Side-chain swaps in a nanobody against a Hymenobacter core-binding domain protein

The surface this nanobody covers is a largely helical patch of a core-binding (CB) domain-containing protein from Hymenobacter. It joins the helix near the N-terminus to the end of a later helix and the loops that follow both. All structures and effects here come from prediction, so real binding may differ.

Target: MLHTAAFTTWMLNQGYPPKTPRAYLRDIERAVARTGVALEPISVANTNQLLHRIDNESLARTRKQISNDKSAVNCYHEFRTGLALPGYKRRGAQLAAAV

Starting nanobody: QVQLQESGGGLVAAGGSLRLSCAASGNISNIDRMGWYRQAPGKERELVASIFKSGIILYADSVKGRFTISRDNAKNTVYLAMASLKPEDTAVYYCAAFELVPISGSRKRYLRTDYWGQGTQVTVSS

Modelled complex:
């Protein structure tokens, strides 16, 4: 089960626009349903497995759709753990403040 | 800068209890959350528990119901009460604090910085 209320509160405190937490949660929930890969319990392994499945959806989904899903999943992982995934570079690496 | 000082680790028998403390000092006005992480030999560092400035608390599934995180704002100290300890809880436990500094004039309003303690060993004998 996603920690939806806590994630929403955290994202708003990070300065994300008011509608972004709902959009990210929707993207994550749809990705989990579509791939069958659970994100909770949170772990690097579970998160990487979900990200890998999202990457492999190129036949049915655009690059933008895949990028949006990955952003939402990585944001949720950082919320849950406080750490960026190994090998993940934040958008605009030198300015990688959570927005 | 933020400094973190852990204490309270040690050797304990399975089923026992320990209480870890993490005192934060320095410029702590922008700390958004603090948490406890652990790392066993040969394994990746993992989240154990975190407490946000808002008061929201998150636990790893493996410790739910056994561990309790709490905060004393007057002392700028975060605690981890560990009960019903198991041998698999054996690890170095690290305190972490996550700073979120506002940046005026930017649509991205914050810079993020993390701070870590030196770690305290917890060993649970079977």
């Amino acid at each position: 089960m996603l920690h939806t209320a806590a994630f929403t509160t955290w994202m708003l405190n990070q300065g994300y626009p008011p509608k972004t937490p709902r959009a990210y949660l929707r993207d994550i929930e749809r990705a989990v349903a579509r791939t069958g890969v659970a994100l909770e319990p949170i772990s690097v392994a579970n998160t990487n497995q979900l990200l890998h499945r999202i990457d492999n959806e190129s036949l049915a989904r655009t690059r933008k759709q895949i990028s949006n899903d990955k952003s939402a999943v990585n944001c949720y992982h950082e919320f849950r753990t406080g750490l960026a995934l190994p090998g993940y570079k934040r958008r605009g690496a030198q300015l990688a403040a959570a927005v | 800068q933020v400094q973190l000082q852990e204490s309270g680790g040690g050797l304990v028998a399975a089923g026992g209890s320990l209480r870890l403390s993490c005192a934060a000092s320095g410029n702590i006005s922008n700390i958004d959350r603090m948490g406890w992480y652990r790392q066993a030999p040969g394994k990746e560092r993992e989240l154990v528990a975190s407490i946000f400035k808002s008061g929201i608390i998150l636990y790893a599934d493996s410790v739910k119901g056994r561990f309790t995180i709490s905060r004393d704002n007057a002392k700028n100290t975060v605690y981890l009460a560990m009960a019903s300890l198991k041998p698999e809880d054996t690890a170095v436990y690290y305190c972490a604090a996550f700073e979120l500094v506002p940046i005026s004039g930017s649509r991205k309003r914050y810079l993020r910085t993390d701070y870590w303690g030196q770690g305290t060993q917890v060993t649970v004998s079977s």

Numbering is sequential along each chain, with no antibody scheme. Every swap is in the binder, and each design is made from and compared with the incumbent, the best design so far.

The first design is R33->Y + L100->G. In CDR1, R33 hydrogen bonds to the target backbone at E78 and F79, while L100 in CDR3 rests against target Q14. After these swaps, the binder is predicted to lose affinity relative to the starting sequence. The model cannot place it reliably. Tyrosine lacks arginine's array of hydrogen bond donors and glycine has no side chain to pack, so either could be responsible.

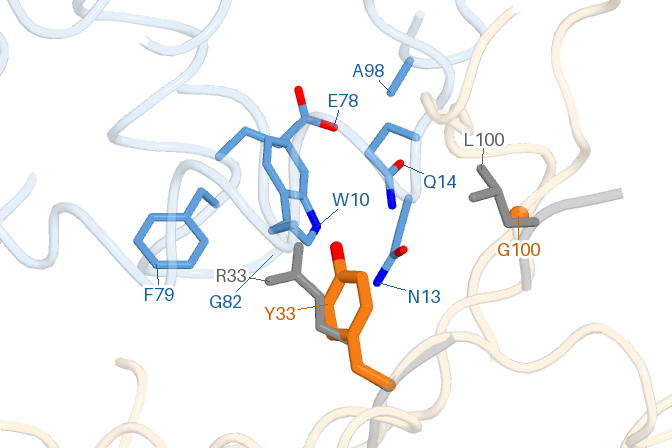
R33->Y + L100->G laid onto the earlier pose near target Q14, E78 and F79, with old side chains gray, new ones orange and target residues blue. Throughout, dashed lines are the polar contacts of just the one model drawn; the text counts only contacts that most of the models share.

Next is R107->Y + Y110->R, both in CDR3. R107 has no lasting contact, and Y110 lies against target Q14 and G15. What happens to predicted binding is that it goes up, making this the incumbent. Y107 packs against target P17, while R110 keeps the packing on Q14 and hydrogen bonds to its backbone. Aromatic rings often sit well on proline and arginine readily donates to carbonyls, so both may help.

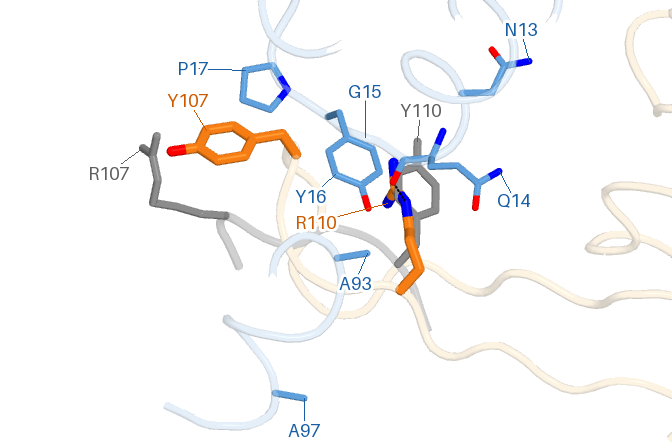
R107->Y + Y110->R near target Q14, G15 and P17.

F52->Y + R109->I changes a CDR2 ring that sits against target W10 and F79, and a CDR3 arginine that only grazes target R91. With these swaps, the target is expected to find the binder a much looser partner. No dependable pose emerges. The added hydroxyl might be awkward between two aromatics, but the isoleucine could also be at fault.

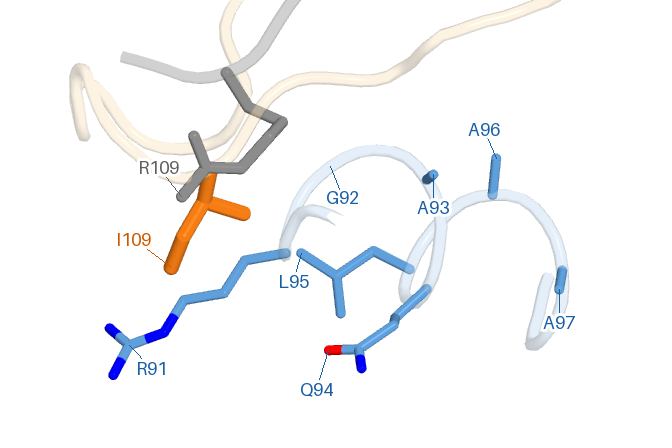
The R109->I swap beside target R91 through A97.

F98->R replaces a CDR3 ring lying on target G82 and L83. After this swap, the binder shows a large predicted loss in affinity relative to the incumbent. Its placement becomes uncertain. Glycine and leucine offer a flat, nonpolar surface, which probably suits a ring better than a charged group.

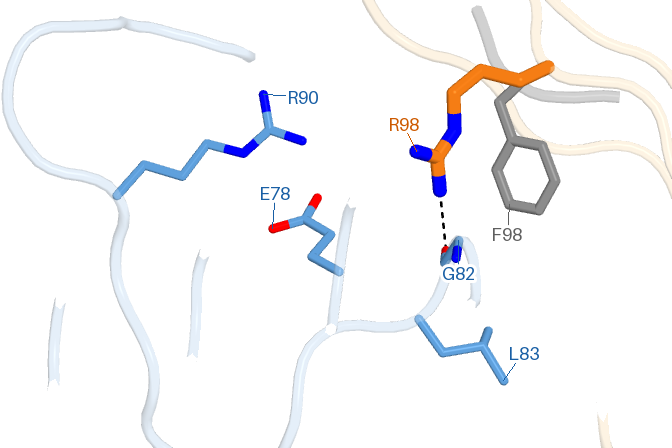
F98->R near target E78, G82 and L83.

F52->Y + D114->I pairs the tyrosine at the target's W10 and F79 with a change to a CDR3 aspartate that has no regular partner. Computed binding goes down. Y52 packs on W10 and hydrogen bonds to it and to the F79 backbone, but no longer packs on F79. I114 merely brushes target G82, L83, A96 and A97. The new hydrogen bonds may not repay the lost ring contact, though the second swap clouds that reading.

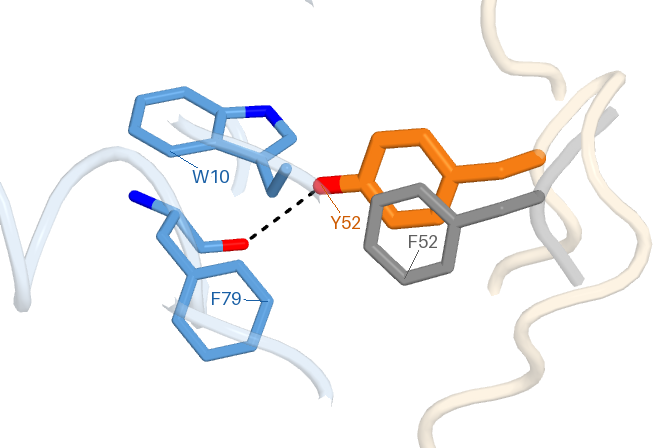
The F52->Y swap with target W10 and F79.

In D32->M + L100->M, the outgoing residues both meet target Q14, CDR1's D32 through a hydrogen bond and L100 through packing. Engineered this way, the binder is predicted to be a far looser partner. The model settles on no convincing arrangement. Methionine is a poor substitute for aspartate as a hydrogen bond acceptor and is floppier than leucine, and either change could matter.

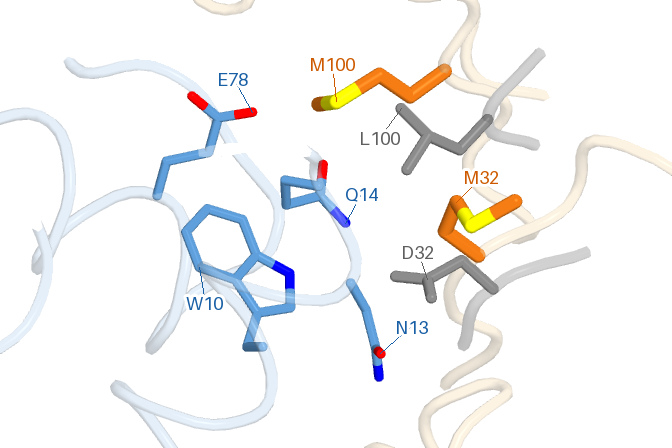
D32->M + L100->M near target W10, N13 and Q14.

Y107->S removes the ring that rests on target P17. After this swap, the binder is expected to show a loss in affinity relative to the incumbent. S107 makes no persistent contact. Because this is a single swap, it suggests that the tyrosine contributes at this stage, probably through reach and surface area that serine lacks.

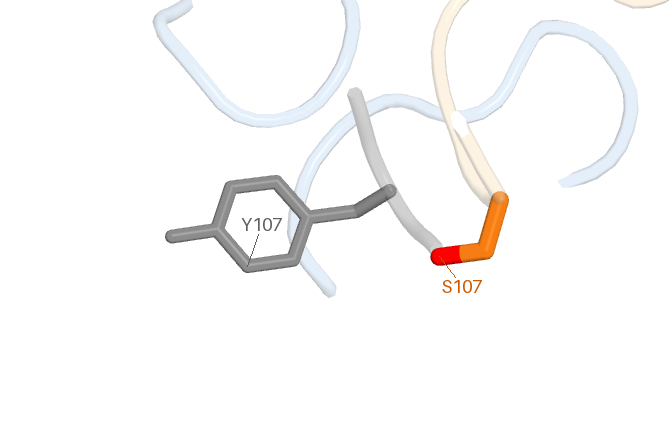
Y107->S with the old binder laid onto the new pose and no target residue near enough to draw.

F52->S + D114->N changes the ring against target W10 and F79 along with the aspartate that has no steady contact. What happens to modelled binding is that it drops sharply. There is no trustworthy pose to inspect. Serine would leave most of the ring's space empty, which seems the likelier cause, although the swaps are not separated.

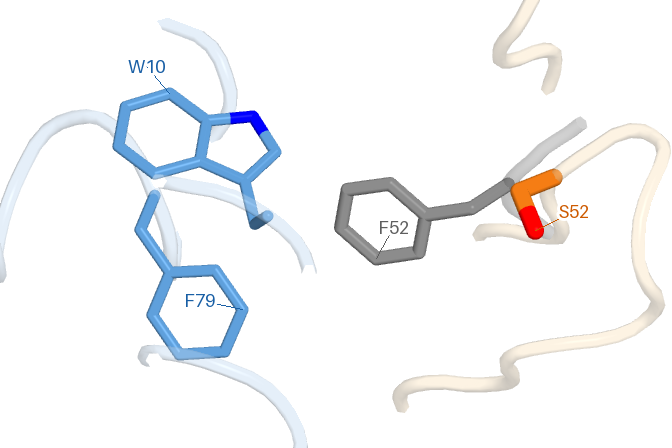
The F52->S swap laid onto the earlier pose, with target W10 and F79.

D32->W alone replaces the aspartate that hydrogen bonds to target Q14. If it is engineered in, the target is predicted to find the binder a looser partner. The complex is not confidently modelled. A bulky indole plausibly fits badly where a small acceptor met an amide.

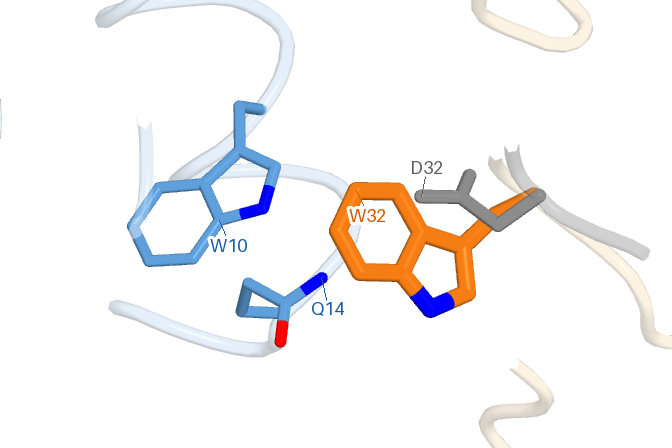
D32->W near target W10 and Q14.

F52->W + R109->Q enlarges the ring on target W10 and F79 and neutralizes the arginine skimming target R91. After these swaps, predicted affinity falls far below the incumbent's. Again the pose is unresolved. Tryptophan may be too large here, but like the other replacements of F52, it comes with a second swap.

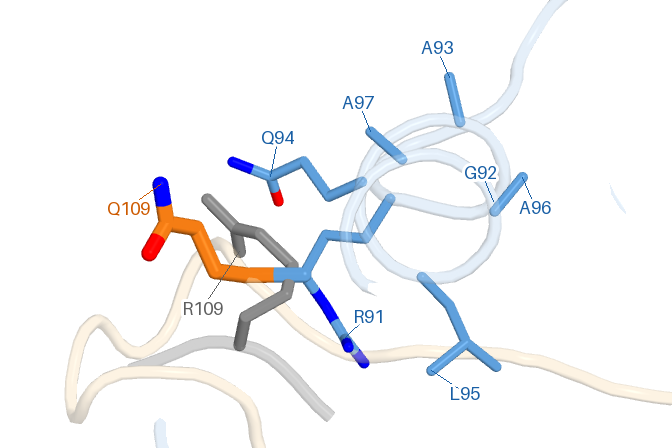
The R109->Q swap beside target R91 through A97.

V101->L lengthens a CDR3 side chain with no consistent target contact. Predicted binding goes up, and this becomes the incumbent. L101 has no consistent contact either. Elsewhere, binder D32 now hydrogen bonds to target N13, binder R33 to the target R80 backbone, and binder R109 packs on target Y16, while binder L58 loses its packing on R80. The effect looks indirect, perhaps through the shape of CDR3, and the leucine's own contacts do not explain it.

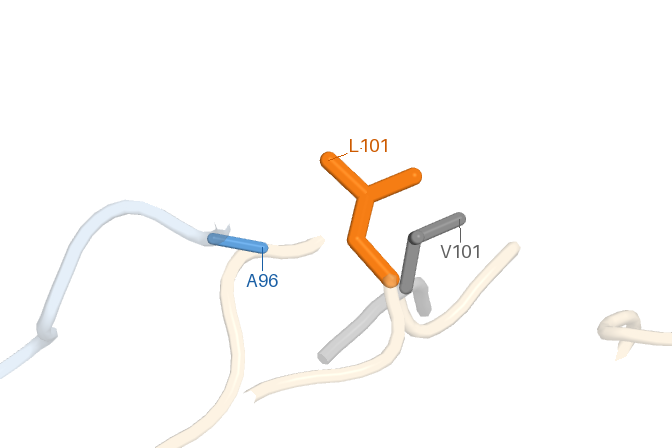
V101->L with target A96.

F98->R is now tried on this incumbent, where the ring still covers target G82 and L83. The target is expected to find this version a much looser partner. R98 forms a salt bridge with target E78, hydrogen bonds to the G82 backbone and packs on G82, but leaves L83. Among other shifts, binder R33 loses its bond to target R80, and binder L100 and R110 lose contacts with target Q14. The salt bridge apparently cannot compensate.

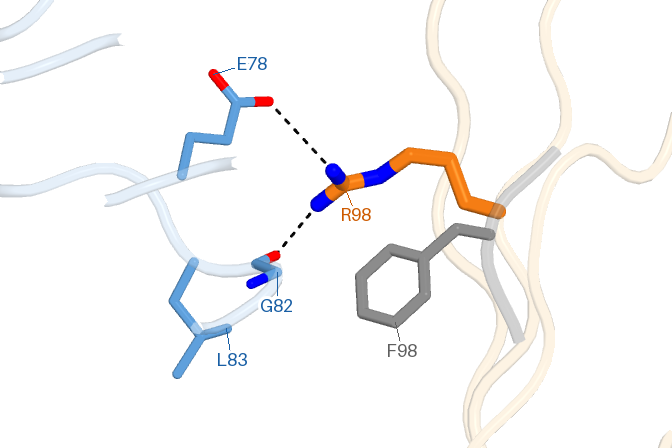
F98->R with target E78, G82 and L83.

S54->N changes a CDR2 serine that has no stable hold on the target. After this swap, the binder shows a predicted gain in affinity and takes over as incumbent. N54 only just reaches target T9, and binder I56 stops packing there. Binder Y59 gains a backbone hydrogen bond to target R80. A small reseating of CDR2 may account for the gain better than the asparagine's faint contact does.

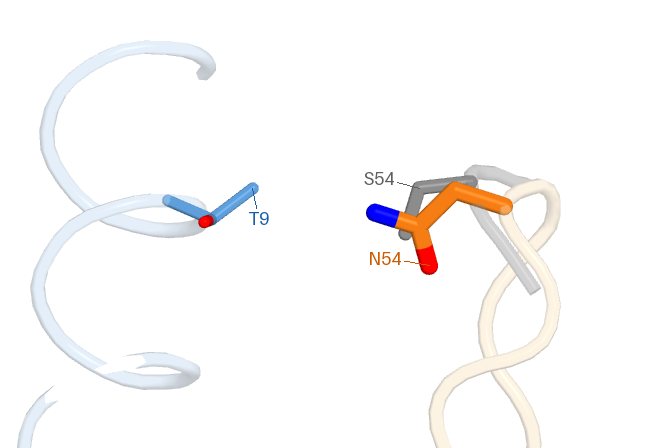
S54->N beside target T9.

With N54 in place, F98->R again replaces the ring on target G82 and L83. Computed binding goes down steeply. R98 bridges to target E78 and bonds to the G82 backbone, without the ring's packing. Binder R33 loses its bond to target R80, and binder Y37 and L58 lose packing on target T81 and H3 respectively, despite some packing gained elsewhere. The same result in three backgrounds argues that nonpolar coverage matters more here than charge pairing.

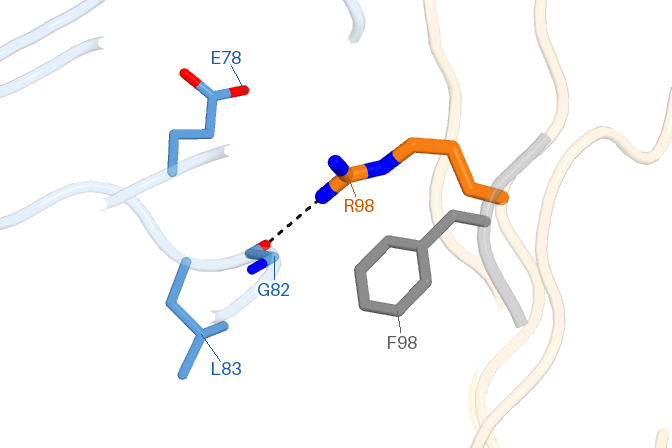
F98->R in the N54 background, near target E78, G82 and L83.

D32->N + I56->M changes the aspartate now bonded to target N13 and a CDR2 isoleucine resting on target A6. With both engineered in, the binder is predicted to be a far looser partner. N32 bonds to target Q14 instead, and M56 packs on A6 and W10. Binder R33 and Y59 lose their bonds to target R80, and binder L58 leaves target H3. These conservative swaps seem to unseat neighboring contacts, though neither can be singled out.

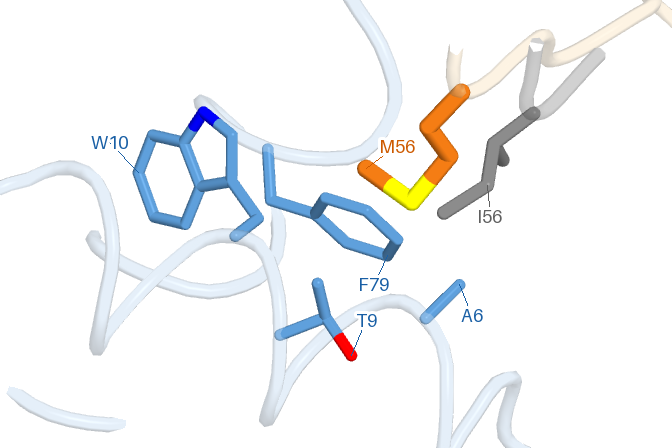
The I56->M swap near target A6, T9 and W10.

I103->P + R109->L alters two CDR3 residues, one grazing target G15 and the other packed on target Y16. After these swaps, the binder is expected to gain affinity, and it becomes the incumbent. P103 has no steady contact, while L109 covers both G15 and Y16. Binder I56 and L58 recover their packing on target T9 and R80 respectively. Leucine suits a glycine and tyrosine surface, and proline may stiffen the loop, so the credit belongs to the pair.

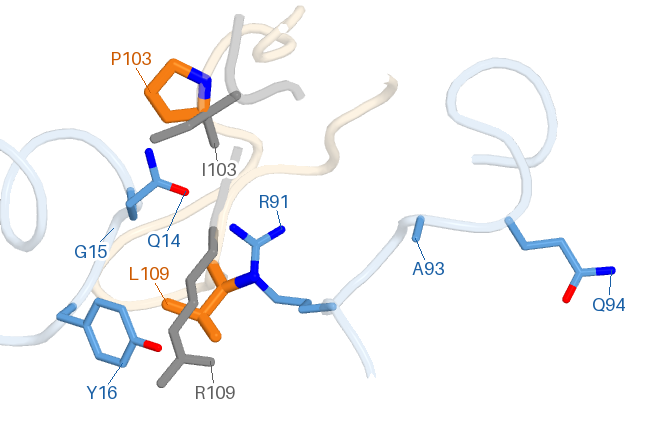
I103->P + R109->L near target G15, Y16 and R91.

R33->H replaces the arginine now hydrogen bonded to the target backbone at F79 and R80. What happens to predicted binding is that it falls a long way. The model finds no reliable way to seat the binder. Histidine is shorter and mostly neutral, so it probably cannot serve the carbonyls at this helix end. That would also fit the earlier design carrying tyrosine here.

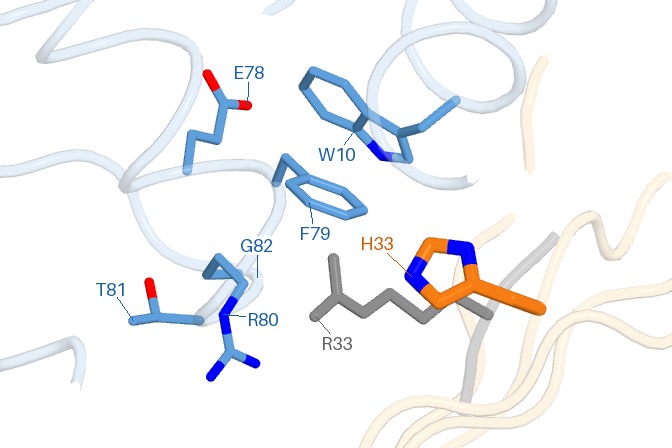
R33->H near target E78, F79 and R80.

L101->R + L111->E puts charges at two CDR3 positions with no sustained target contact. The target is expected to find the result a much looser partner. The pose shifts, with R101 forming a salt bridge to target E78 and a backbone hydrogen bond to target R90, whose positive charge is close by. E111 finds no partner. Binder R33 and L58 lose contacts with target R80, and binder L47 leaves target T81. The new interactions may pull the binder away from a better seat.

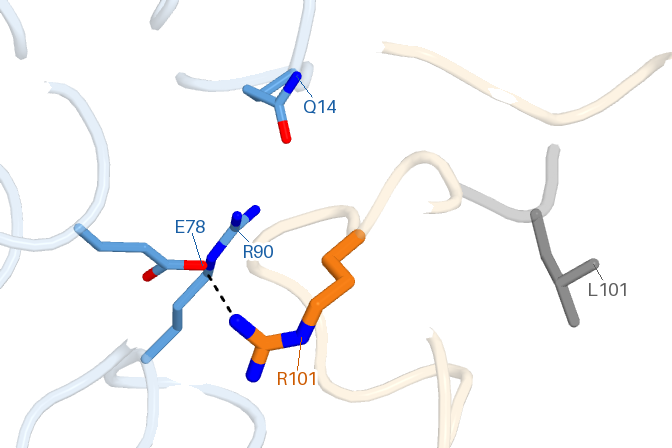
The L101->R swap near target Q14, E78 and R90, with the old binder laid onto the new pose.

Y107->M + L109->D changes a tyrosine that by now has no steady contact and the leucine covering target G15 and Y16. After these swaps, the binder shows a large predicted loss in affinity relative to the incumbent. M107 takes over G15 and Y16, while D109 only skims target R91. Binder D32 switches from target N13 to Q14, and binder R33 and Y59 lose their bonds to target R80. Aspartate is probably a poor fit for the leucine's patch, but methionine may share the blame.

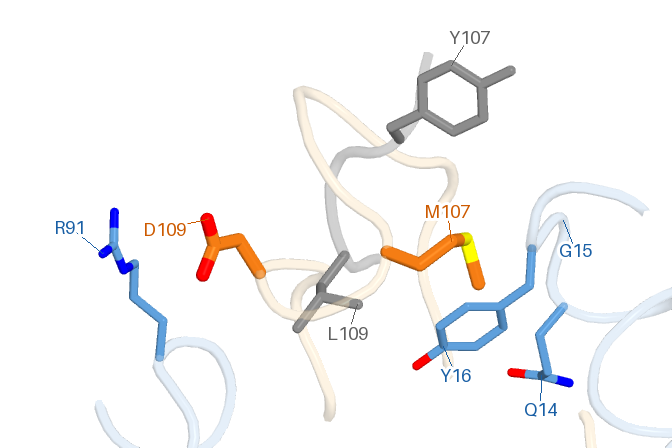
Y107->M + L109->D near target G15, Y16 and R91, with the old binder laid onto the new pose.

The best design overall therefore carries S54->N + V101->L + I103->P + R107->Y + R109->L + Y110->R. It has a confidently modelled interface and is predicted to bind far better than the start.

Final nanobody: QVQLQESGGGLVAAGGSLRLSCAASGNISNIDRMGWYRQAPGKERELVASIFKNGIILYADSVKGRFTISRDNAKNTVYLAMASLKPEDTAVYYCAAFELLPPSGSYKLRLRTDYWGQGTQVTVSS

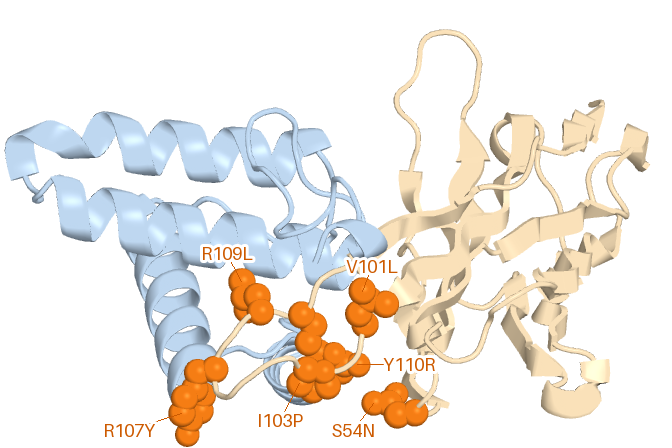
The final complex, with the target pale blue, the binder pale orange and side chains that differ from the start as orange spheres.

For this target, the predictions favor a long, positive hydrogen bond donor at binder position 33, where arginine meets the target backbone at F79 and R80. They favor phenylalanine at 98 over target G82 and, on less isolated evidence, at 52 against target W10. Along the target's N13 to Y16 stretch, the preferred binder set is a small acidic acceptor at 32, arginine at 110, and leucines at 100 and 109. Binder Y37, L47, L58 and W116 supply further packing around target F79 to L83, and binder R112 pairs with target E78, though these were never varied.

The predictions also favor leucine at 101, asparagine at 54 and proline at 103 alongside L109, all with little direct contact, and tyrosine over serine at 107. They argue against shortening R33, putting bulk at 32, resizing F52, or pairing an acid at 109 with methionine at 107. Be wary, too, of adding arginines that reach target E78, since the designs that form such a salt bridge give up established contacts and are predicted to bind much more weakly.